Lessons from mutating a nanobody against a recombinase domain

The target was a resolvase/invertase-type recombinase catalytic domain-containing protein from Pseudonocardiaceae, and the sequence used may be just one domain of it. The binder was a nanobody. Every structure and binding outcome here came from computational prediction rather than experiment.

Target sequence: MSNLKPLAYGYLRLSPEIDDGTVRVIELKVKQHAEALGYEFATYFYEDGSGCFSAWNELLTEVQRADAHHVIVPSLDHLTSHPILRLSLLQRAQEAKVEVHELSDE

Starting binder: QVQLQESGGGLVQAGGSLRLSCAASGTTLSGLNSGWYRQAPGKEREFVATIWSSGSIKYADSVKGRFTISRDNAKNTVYLQMNSLKPEDTAVYYCAVIRMGPGYERYWGQGTQVTVSS

Predicted starting complex, target first:
């Protein structure tokens, strides 16, 4: 019998400067990191560089719907580089029982 | 099938103006992110301007105050107005359209040449 693996989602913020090849590399690293942690990878949510968080809010809704608890980001800068806003967004994830994992270089 | 057709490139004297157009088919530009990129000979393609689905706009520092991006949803077309052109603006200009959501997708046009002579 196989055990049920927890679900994990990816969250990426894409600047207009990023090239498609770099996006694919980041996607692969995020999925592989989730699998190395023992999670089943569900899908990616993508945010643009306009300063909005609509994809983040949709992700938290989907994570709650799926009874999931894990989000992988390449770094917390993908959420935001603003320190006070970052704490607020992470507090919202914690309130939704979501753990945010950063991608390790090692 | 998404297709992007750039037009409006050409030869212009320094200090002059050009207006580039990018007509889209196979998708509706409202709700998508659109942008302009350029590639000079021997250089990597670089970002010029973007207009996000929200209507927010970003420019590369090298073109701020000289270039204006806009979108006409009725014509399904994105524009780049280029004023005060300089020889260093010489490049092939590419239109790009990005669909965010399930499955990130970016589409490129074939490019239009802009040559600025002194």
């Amino acid at each position: 019998m196989s055990n049920l693996k927890p679900l994990a989602y990816g969250y990426l913020r894409l600047s207009p400067e990023i090239d498609d090849g770099t996006v694919r590399v980041i996607e692969l690293k995020v999925k592989q990191h989730a699998e190395a942690l023992g999670y089943e990878f569900a899908t990616y949510f993508y945010e643009d560089g306009s300063g909005c968080f609509s994809a983040w809010n949709e992700l938290l809704t989907e994570v709650q719907r799926a009874d999931a608890h894990h989000v992988i980001v390449p770094s917390l800068d993908h959420l935001t580089s603003h320190p006070i806003l970052r704490l607020s967004l992470l507090q919202r994830a914690q309130e939704a029982k979501v753990e945010v994992h950063e991608l390790s270089d090692e | 099938q998404v297709q992007l057709q750039e037009s409006g490139g050409g030869l212009v004297q320094a200090g002059g103006s050009l207006r580039l157009s990018c007509a889209a088919s196979g998708t509706t530009l409202s709700g998508l992110n659109s942008g302009w990129y350029r590639q000079a000979p021997g250089k990597e393609r670089e970002f010029v301007a973007t207009i996000w689905s929200s209507g927010s706009i970003k420019y590369a520092d090298s073109v701020k105050g000289r270039f204006t991006i806009s979108r006409d949803n009725a014509k399904n077309t994105v524009y780049l107005q280029m004023n005060s052109l300089k020889p260093e603006d010489t490049a092939v200009y590419y239109c790009a359209v990005i669909r965010m959501g399930p499955g990130y997708e970016r589409y490129w046009g074939q490019g239009t040449q802009v040559t600025v002579s002194s």

Residues were numbered sequentially along each chain, not by an antibody scheme. The target's site comprised strand residues L14, Y46 and E47, helix residues D20, V23, R24 and E27, the loop from P16 to D19, and another loop carrying D48, G49, S50 and C52.

At the start, the binder's framework residues Y37 and F47 met the P16 loop. N33 in CDR1 and W52 in CDR2 faced target D48, while M100, Y104 and R106 in CDR3 reached the strands and helix. All mutations were in the binder, and each mutant was built from and compared with the best design so far, called the reference.

1. Swapped into the starting design, T50→I and W52→Y in CDR2 boosted predicted binding. I50 lay against target P16, as threonine had, offering a wholly nonpolar surface to the proline ring. Y52 kept tryptophan's contacts with target D48, G49 and S50 but no longer reached P16. Neither mutation could be credited alone, and both entered the reference.

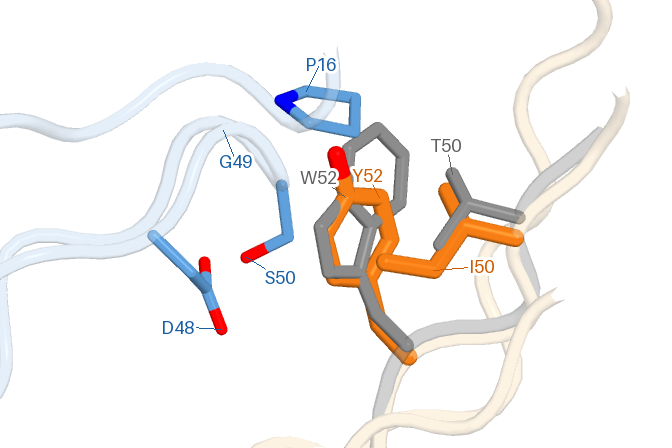
T50→I and W52→Y beside target P16, D48, G49 and S50, with old side chains gray, new ones orange and target residues blue. Each close-up shows one of several predicted models, with close polar atoms joined by dashes; the text follows the consensus of the predictions, so the two can differ.

2. If Y52→L was introduced, modelled binding weakened sharply. Leucine still touched target D48, G49 and S50, but binder N33 lost its hydrogen bond to D48, and M100 traded target E47 for L14. A branched side chain probably covered this loop less well than a flat ring.

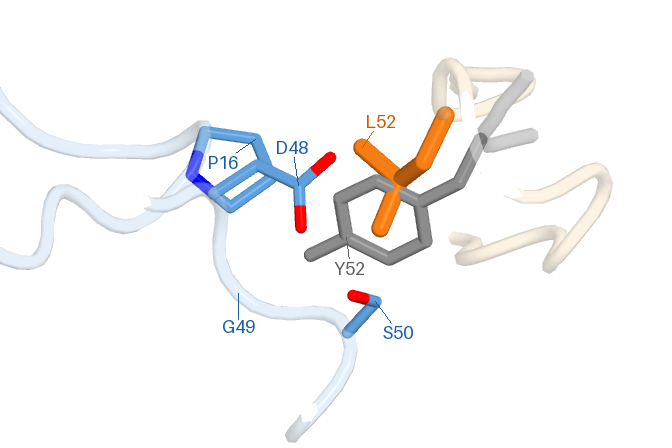
Y52→L with target P16, D48, G49 and S50.

3. After Y52→D and K58→Q in CDR2, the binder was predicted to bind far more loosely. It could not be placed reliably, so only the old contacts offered clues. Aspartate replaced the ring beside target D48 with a negative charge, and glutamine could not reproduce K58's salt bridge to target E17. Either might have been responsible.

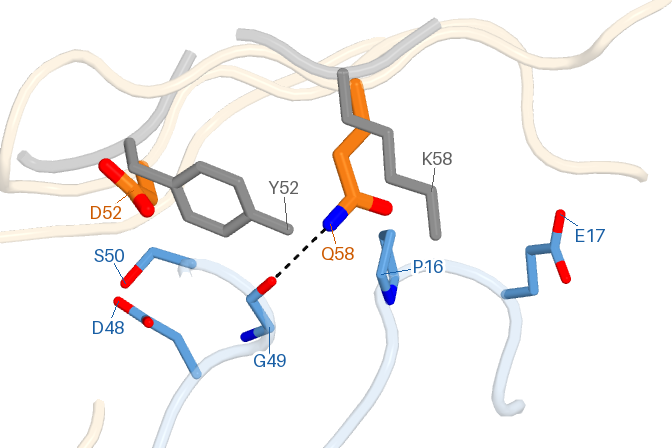
Y52→D and K58→Q with target P16, E17, D48, G49 and S50.

4. The mutant with N33→L and Y104→V was, by prediction, much the weaker binder. Its position on the target was uncertain. Leucine could not supply N33's hydrogen bond to target D48, and valine was probably too short to span target L14, V23 and Y46 as tyrosine had. The two effects could not be separated.

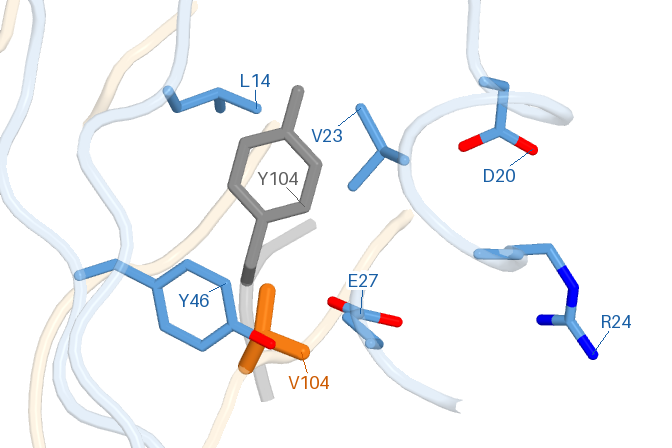
Y104→V with target L14, D20, V23, R24, E27 and Y46.

5. When N33→D was modelled, the complex was stabilized. The hydrogen bond to target D48 gave way to a close approach between two acids, which would normally repel, so this contact did not explain the gain. Elsewhere, binder P102 reached target F45 and M100 shifted from E47 to L14, hinting at a resettling of CDR3. D33 joined the reference.

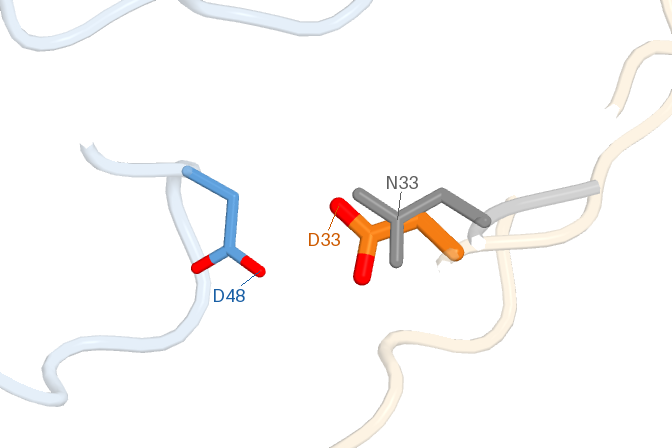
N33→D beside target D48.

6. Relative to the reference, I50→G greatly weakened the predicted association. No dependable arrangement of the complex emerged. Removing the side chain presumably left a gap beside target P16, and glycine may also have loosened the start of CDR2.

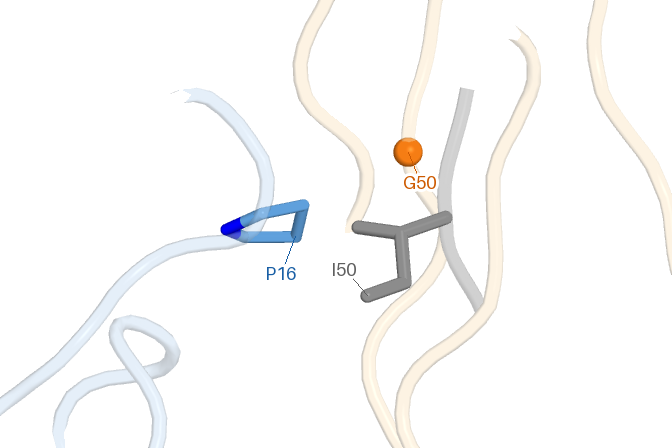
I50→G beside target P16.

7. Placed in the reference, G101→Y in CDR3 improved computed binding. Glycine had shared a backbone hydrogen bond with target Y46, whereas tyrosine made no lasting contact. However, the backbone of binder Y104 gained a hydrogen bond to target R24, and R106 gained one to the backbone of P16. Contacts of binder K58 with P16, M100 with L14 and P102 with F45 disappeared. The benefit therefore seemed indirect, perhaps through a reshaped CDR3, and Y101 was carried forward.

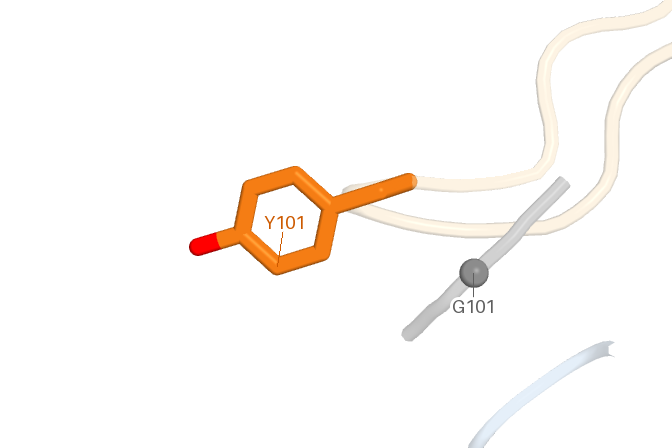
G101→Y, with the old binder laid onto the new pose and no target residue near enough to draw.

8. With E105→D introduced into CDR3, predicted binding stayed about the same. Both acids formed a salt bridge with target R24, suggesting that the flexible arginine could accommodate either length. The reference kept E105.

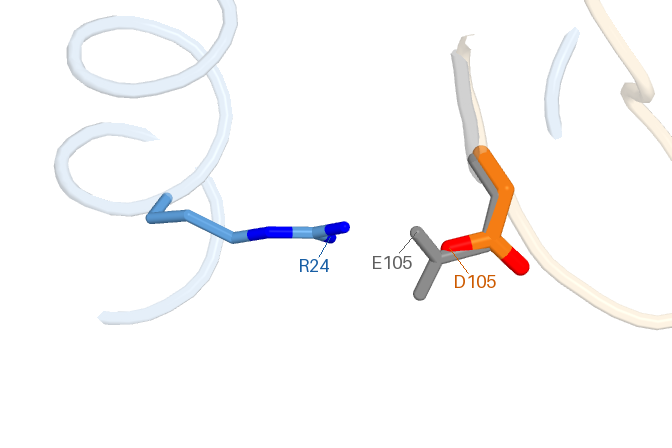
E105→D beside target R24.

9. After D33→E and R106→K, the binder was expected to bind far less tightly. E33 remained against target D48, still acid beside acid. K106 preserved the salt bridge to target D20 but lost arginine's hydrogen bonds to the backbone of P16 and I18. Lysine lacks the broad guanidinium group that can serve several acceptors at once, although this pair did not reveal each mutation's share.

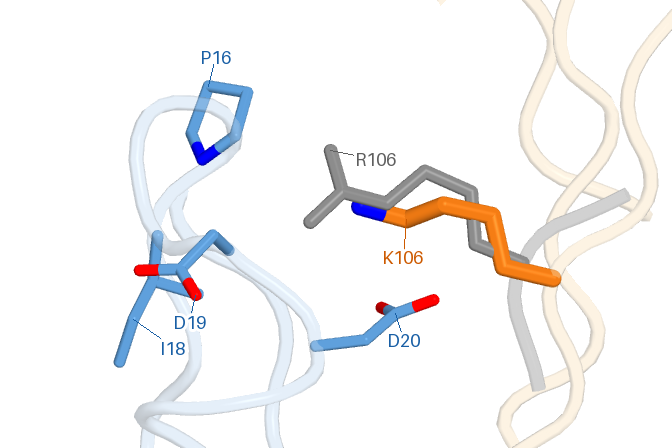
R106→K with target P16, I18, D19 and D20.

10. The S53→D mutant was predicted to be neither stronger nor weaker than the reference. This CDR2 serine had only grazed target D48, and aspartate made no persistent contact. The position appeared peripheral, and the mutation was not retained.

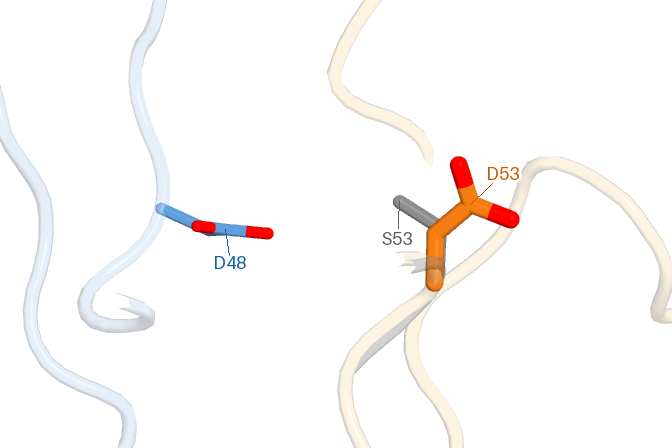
S53→D near target D48.

11. When S56→H and R106→K were modelled together, the complex was destabilized. In CDR2, histidine turned a faint contact with target S50 into a closer fit and a hydrogen bond to its backbone. K106 bonded to the backbone of target I18 but lost P16 and the salt bridge to D20. In both mutants containing it, lysine had reproduced only part of arginine's network, making it the likelier cause.

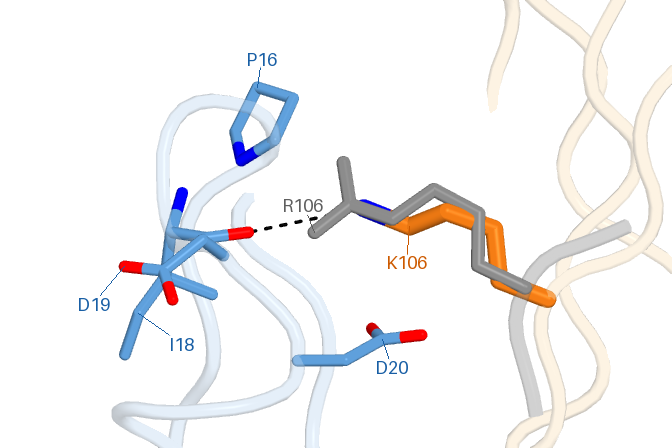
R106→K with target P16, I18, D19 and D20.

12. Compared with the reference, Y52→F and S54→E left the predicted association essentially unaltered. F52 covered target D48, G49 and S50 and also reached P16. In the same CDR, E54 hydrogen-bonded to target S50 and rested against C52, both of which serine had merely brushed. Tyrosine's hydroxyl seemed dispensable, unless E54 had compensated for its loss. Neither mutation was adopted.

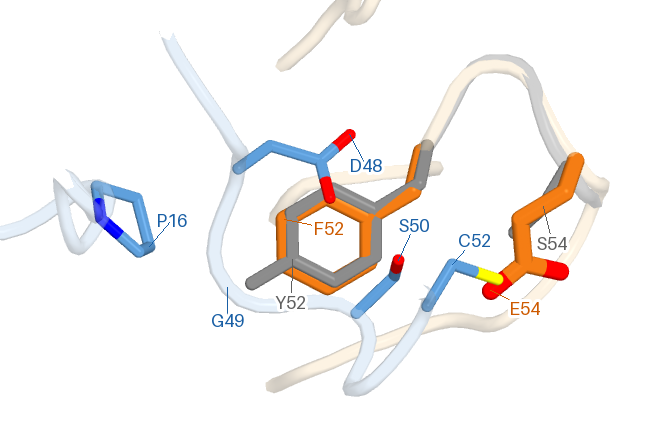
Y52→F and S54→E with target P16, D48, G49, S50 and C52.

13. Swapped into CDR3, G103→N and Y104→K severely impaired predicted binding. The model found no trustworthy placement for this mutant. G103 had hardly met target Y46, whereas Y104 had nestled among L14, V23 and Y46 and hydrogen-bonded to D20. Putting a charge into that largely nonpolar patch was the more plausible cause, though asparagine might also have strained the loop.

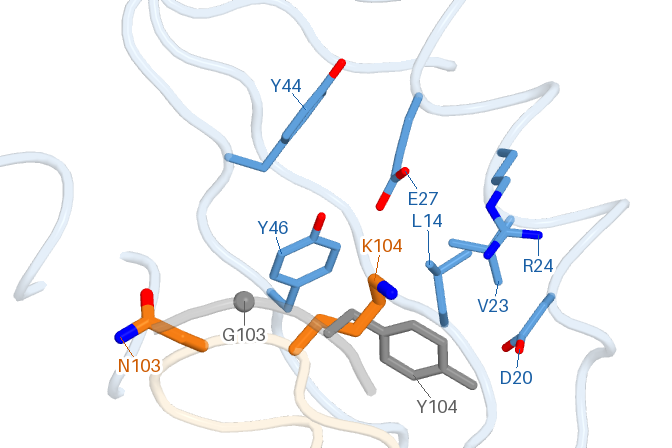
G103→N and Y104→K with target L14, D20, V23, R24, Y44 and Y46.

14. If D33→E was introduced alone, computed binding weakened. Glutamate stayed against target D48 and binder Y52 gained contact with P16, so the contacts gave no clear explanation. The extra length may have fitted poorly. The decline was smaller than in mutant 9, implying that R106→K had added to the loss there.

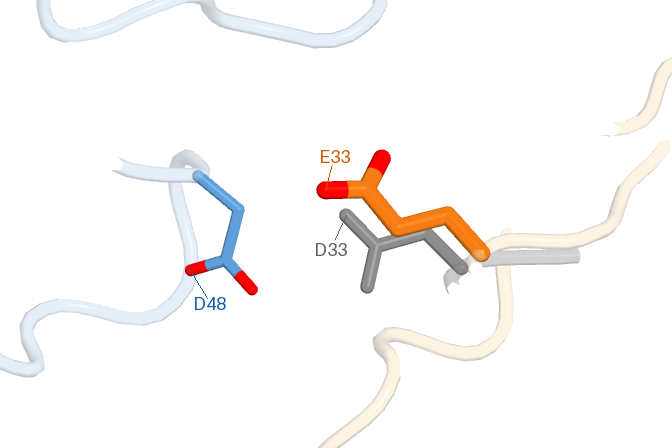
D33→E beside target D48.

15. After Y104→R, the binder was predicted to hold the target more loosely. Arginine still lay against target L14 and Y46 and formed a salt bridge with D20, but the contact with V23 and the backbone hydrogen bond to R24 vanished. An ion pair apparently could not replace the fit of the ring, consistent with the valine and lysine mutants.

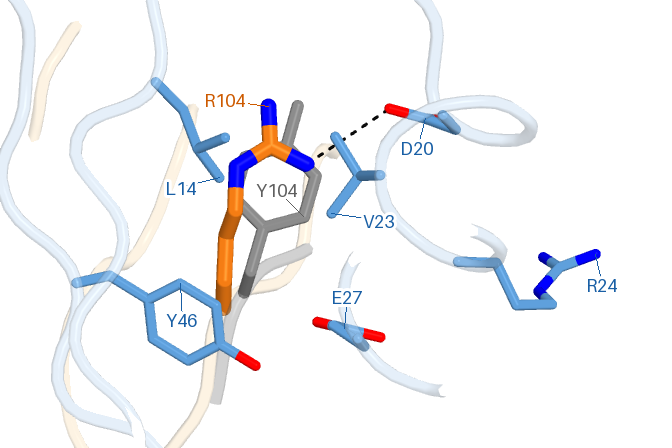
Y104→R with target L14, D20, V23, R24, E27 and Y46.

16. The mutant carrying M100→R and R106→Y was computed to be by far the weaker binder. Its docking was too uncertain to interpret. Methionine had lain against target Y46 and D48, and R106 had tied together P16, I18 and D20. Tyrosine could not supply that salt bridge, and arginine may have been a poor substitute for the nonpolar methionine, but neither was tested alone.

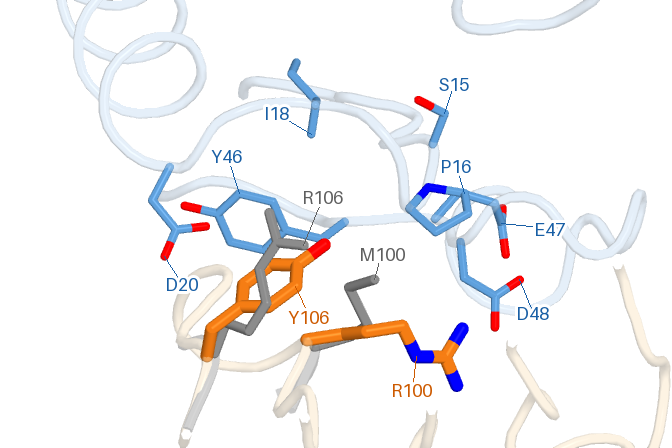
M100→R and R106→Y, laid onto the earlier design's pose, with target P16, I18, D20, Y46, E47 and D48.

17. When G103→D was modelled, the stability of the complex was little affected. Like glycine, aspartate only skimmed target Y46, while binder Y104 added some contact with D20. This tolerance pointed further toward Y104→K as the trouble in mutant 13. The reference kept G103.

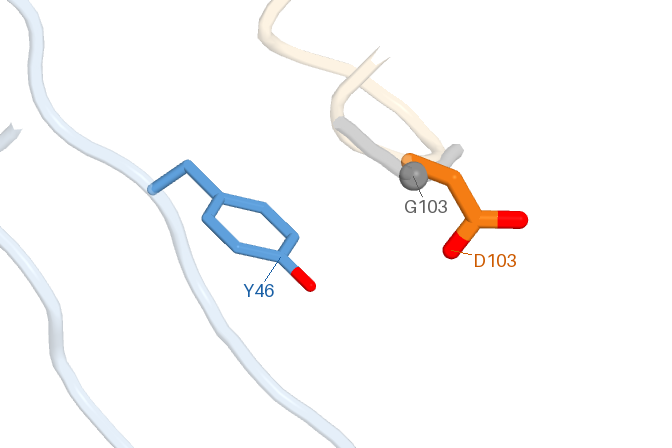
G103→D near target Y46.

18. Relative to the reference, Y52→N markedly weakened the modelled association. Asparagine hydrogen-bonded to target D48 and S50, but the ring's broad contact across D48, G49 and S50 was gone. Since nonpolar leucine had also fared badly, aromatic shape seemed to matter more here than either polarity or hydrophobicity alone.

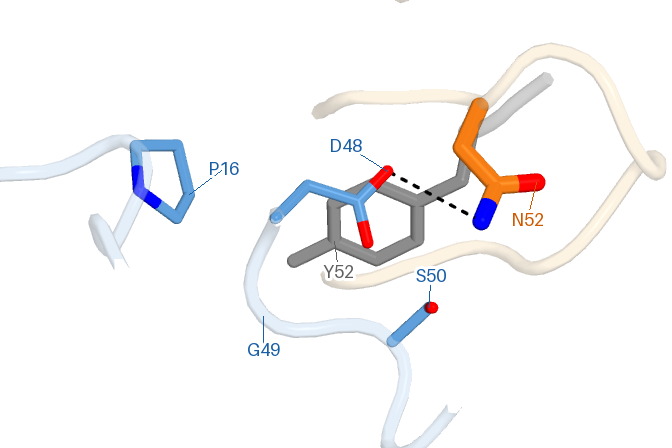
Y52→N with target P16, D48, G49 and S50.

19. Put into the reference, D33→T and S54→N reduced predicted binding. Threonine made only slight contact with target D48, while N54 just grazed target S50 and lost C52. Relieving the acid pairing thus brought no net benefit in this combination, though the loss could not be assigned to either mutation.

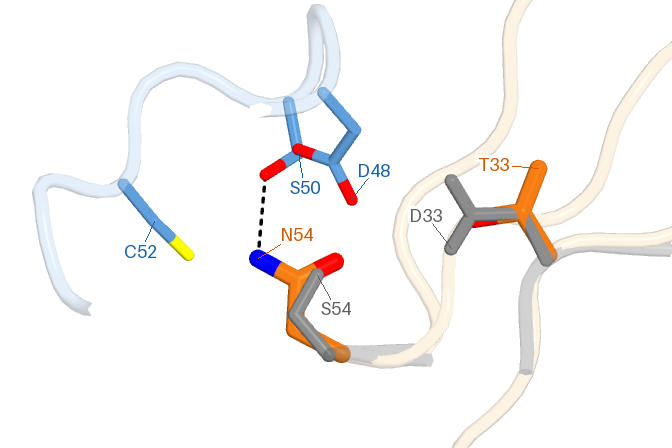
D33→T and S54→N with target D48, S50 and C52.

The best design was mutant 7, carrying N33→D, T50→I, W52→Y and G101→Y. It was predicted to bind far better than the starting nanobody, with a confidently modelled interface.

Final binder: QVQLQESGGGLVQAGGSLRLSCAASGTTLSGLDSGWYRQAPGKEREFVAIIYSSGSIKYADSVKGRFTISRDNAKNTVYLQMNSLKPEDTAVYYCAVIRMYPGYERYWGQGTQVTVSS

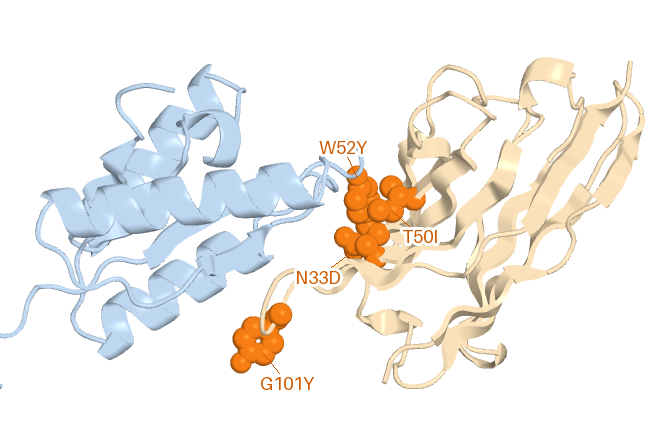
The whole final complex, with the target pale blue, the binder pale orange and side chains that differ from the start as orange spheres.

The predictions favored aromatic rings at two binder positions: tyrosine, or possibly phenylalanine, at 52 over target D48, G49 and S50, and tyrosine at 104 against target L14, V23 and Y46. They also favored isoleucine at 50 beside target P16, and arginine at 106 to engage both target D20 and the neighboring backbone. Aspartate at 33 and tyrosine at 101 were preferred for reasons their own contacts did not explain.

Binder Y37, F47, K58 and M100 completed the modelled interface but were never varied alone. Either acid served at 105 opposite target R24, and positions 53 and 103 tolerated aspartate. The predictions argued against nonaromatic residues at 52 or 104, glycine at 50, glutamate at 33 and probably lysine at 106, even where the replacement offered a new hydrogen bond or salt bridge.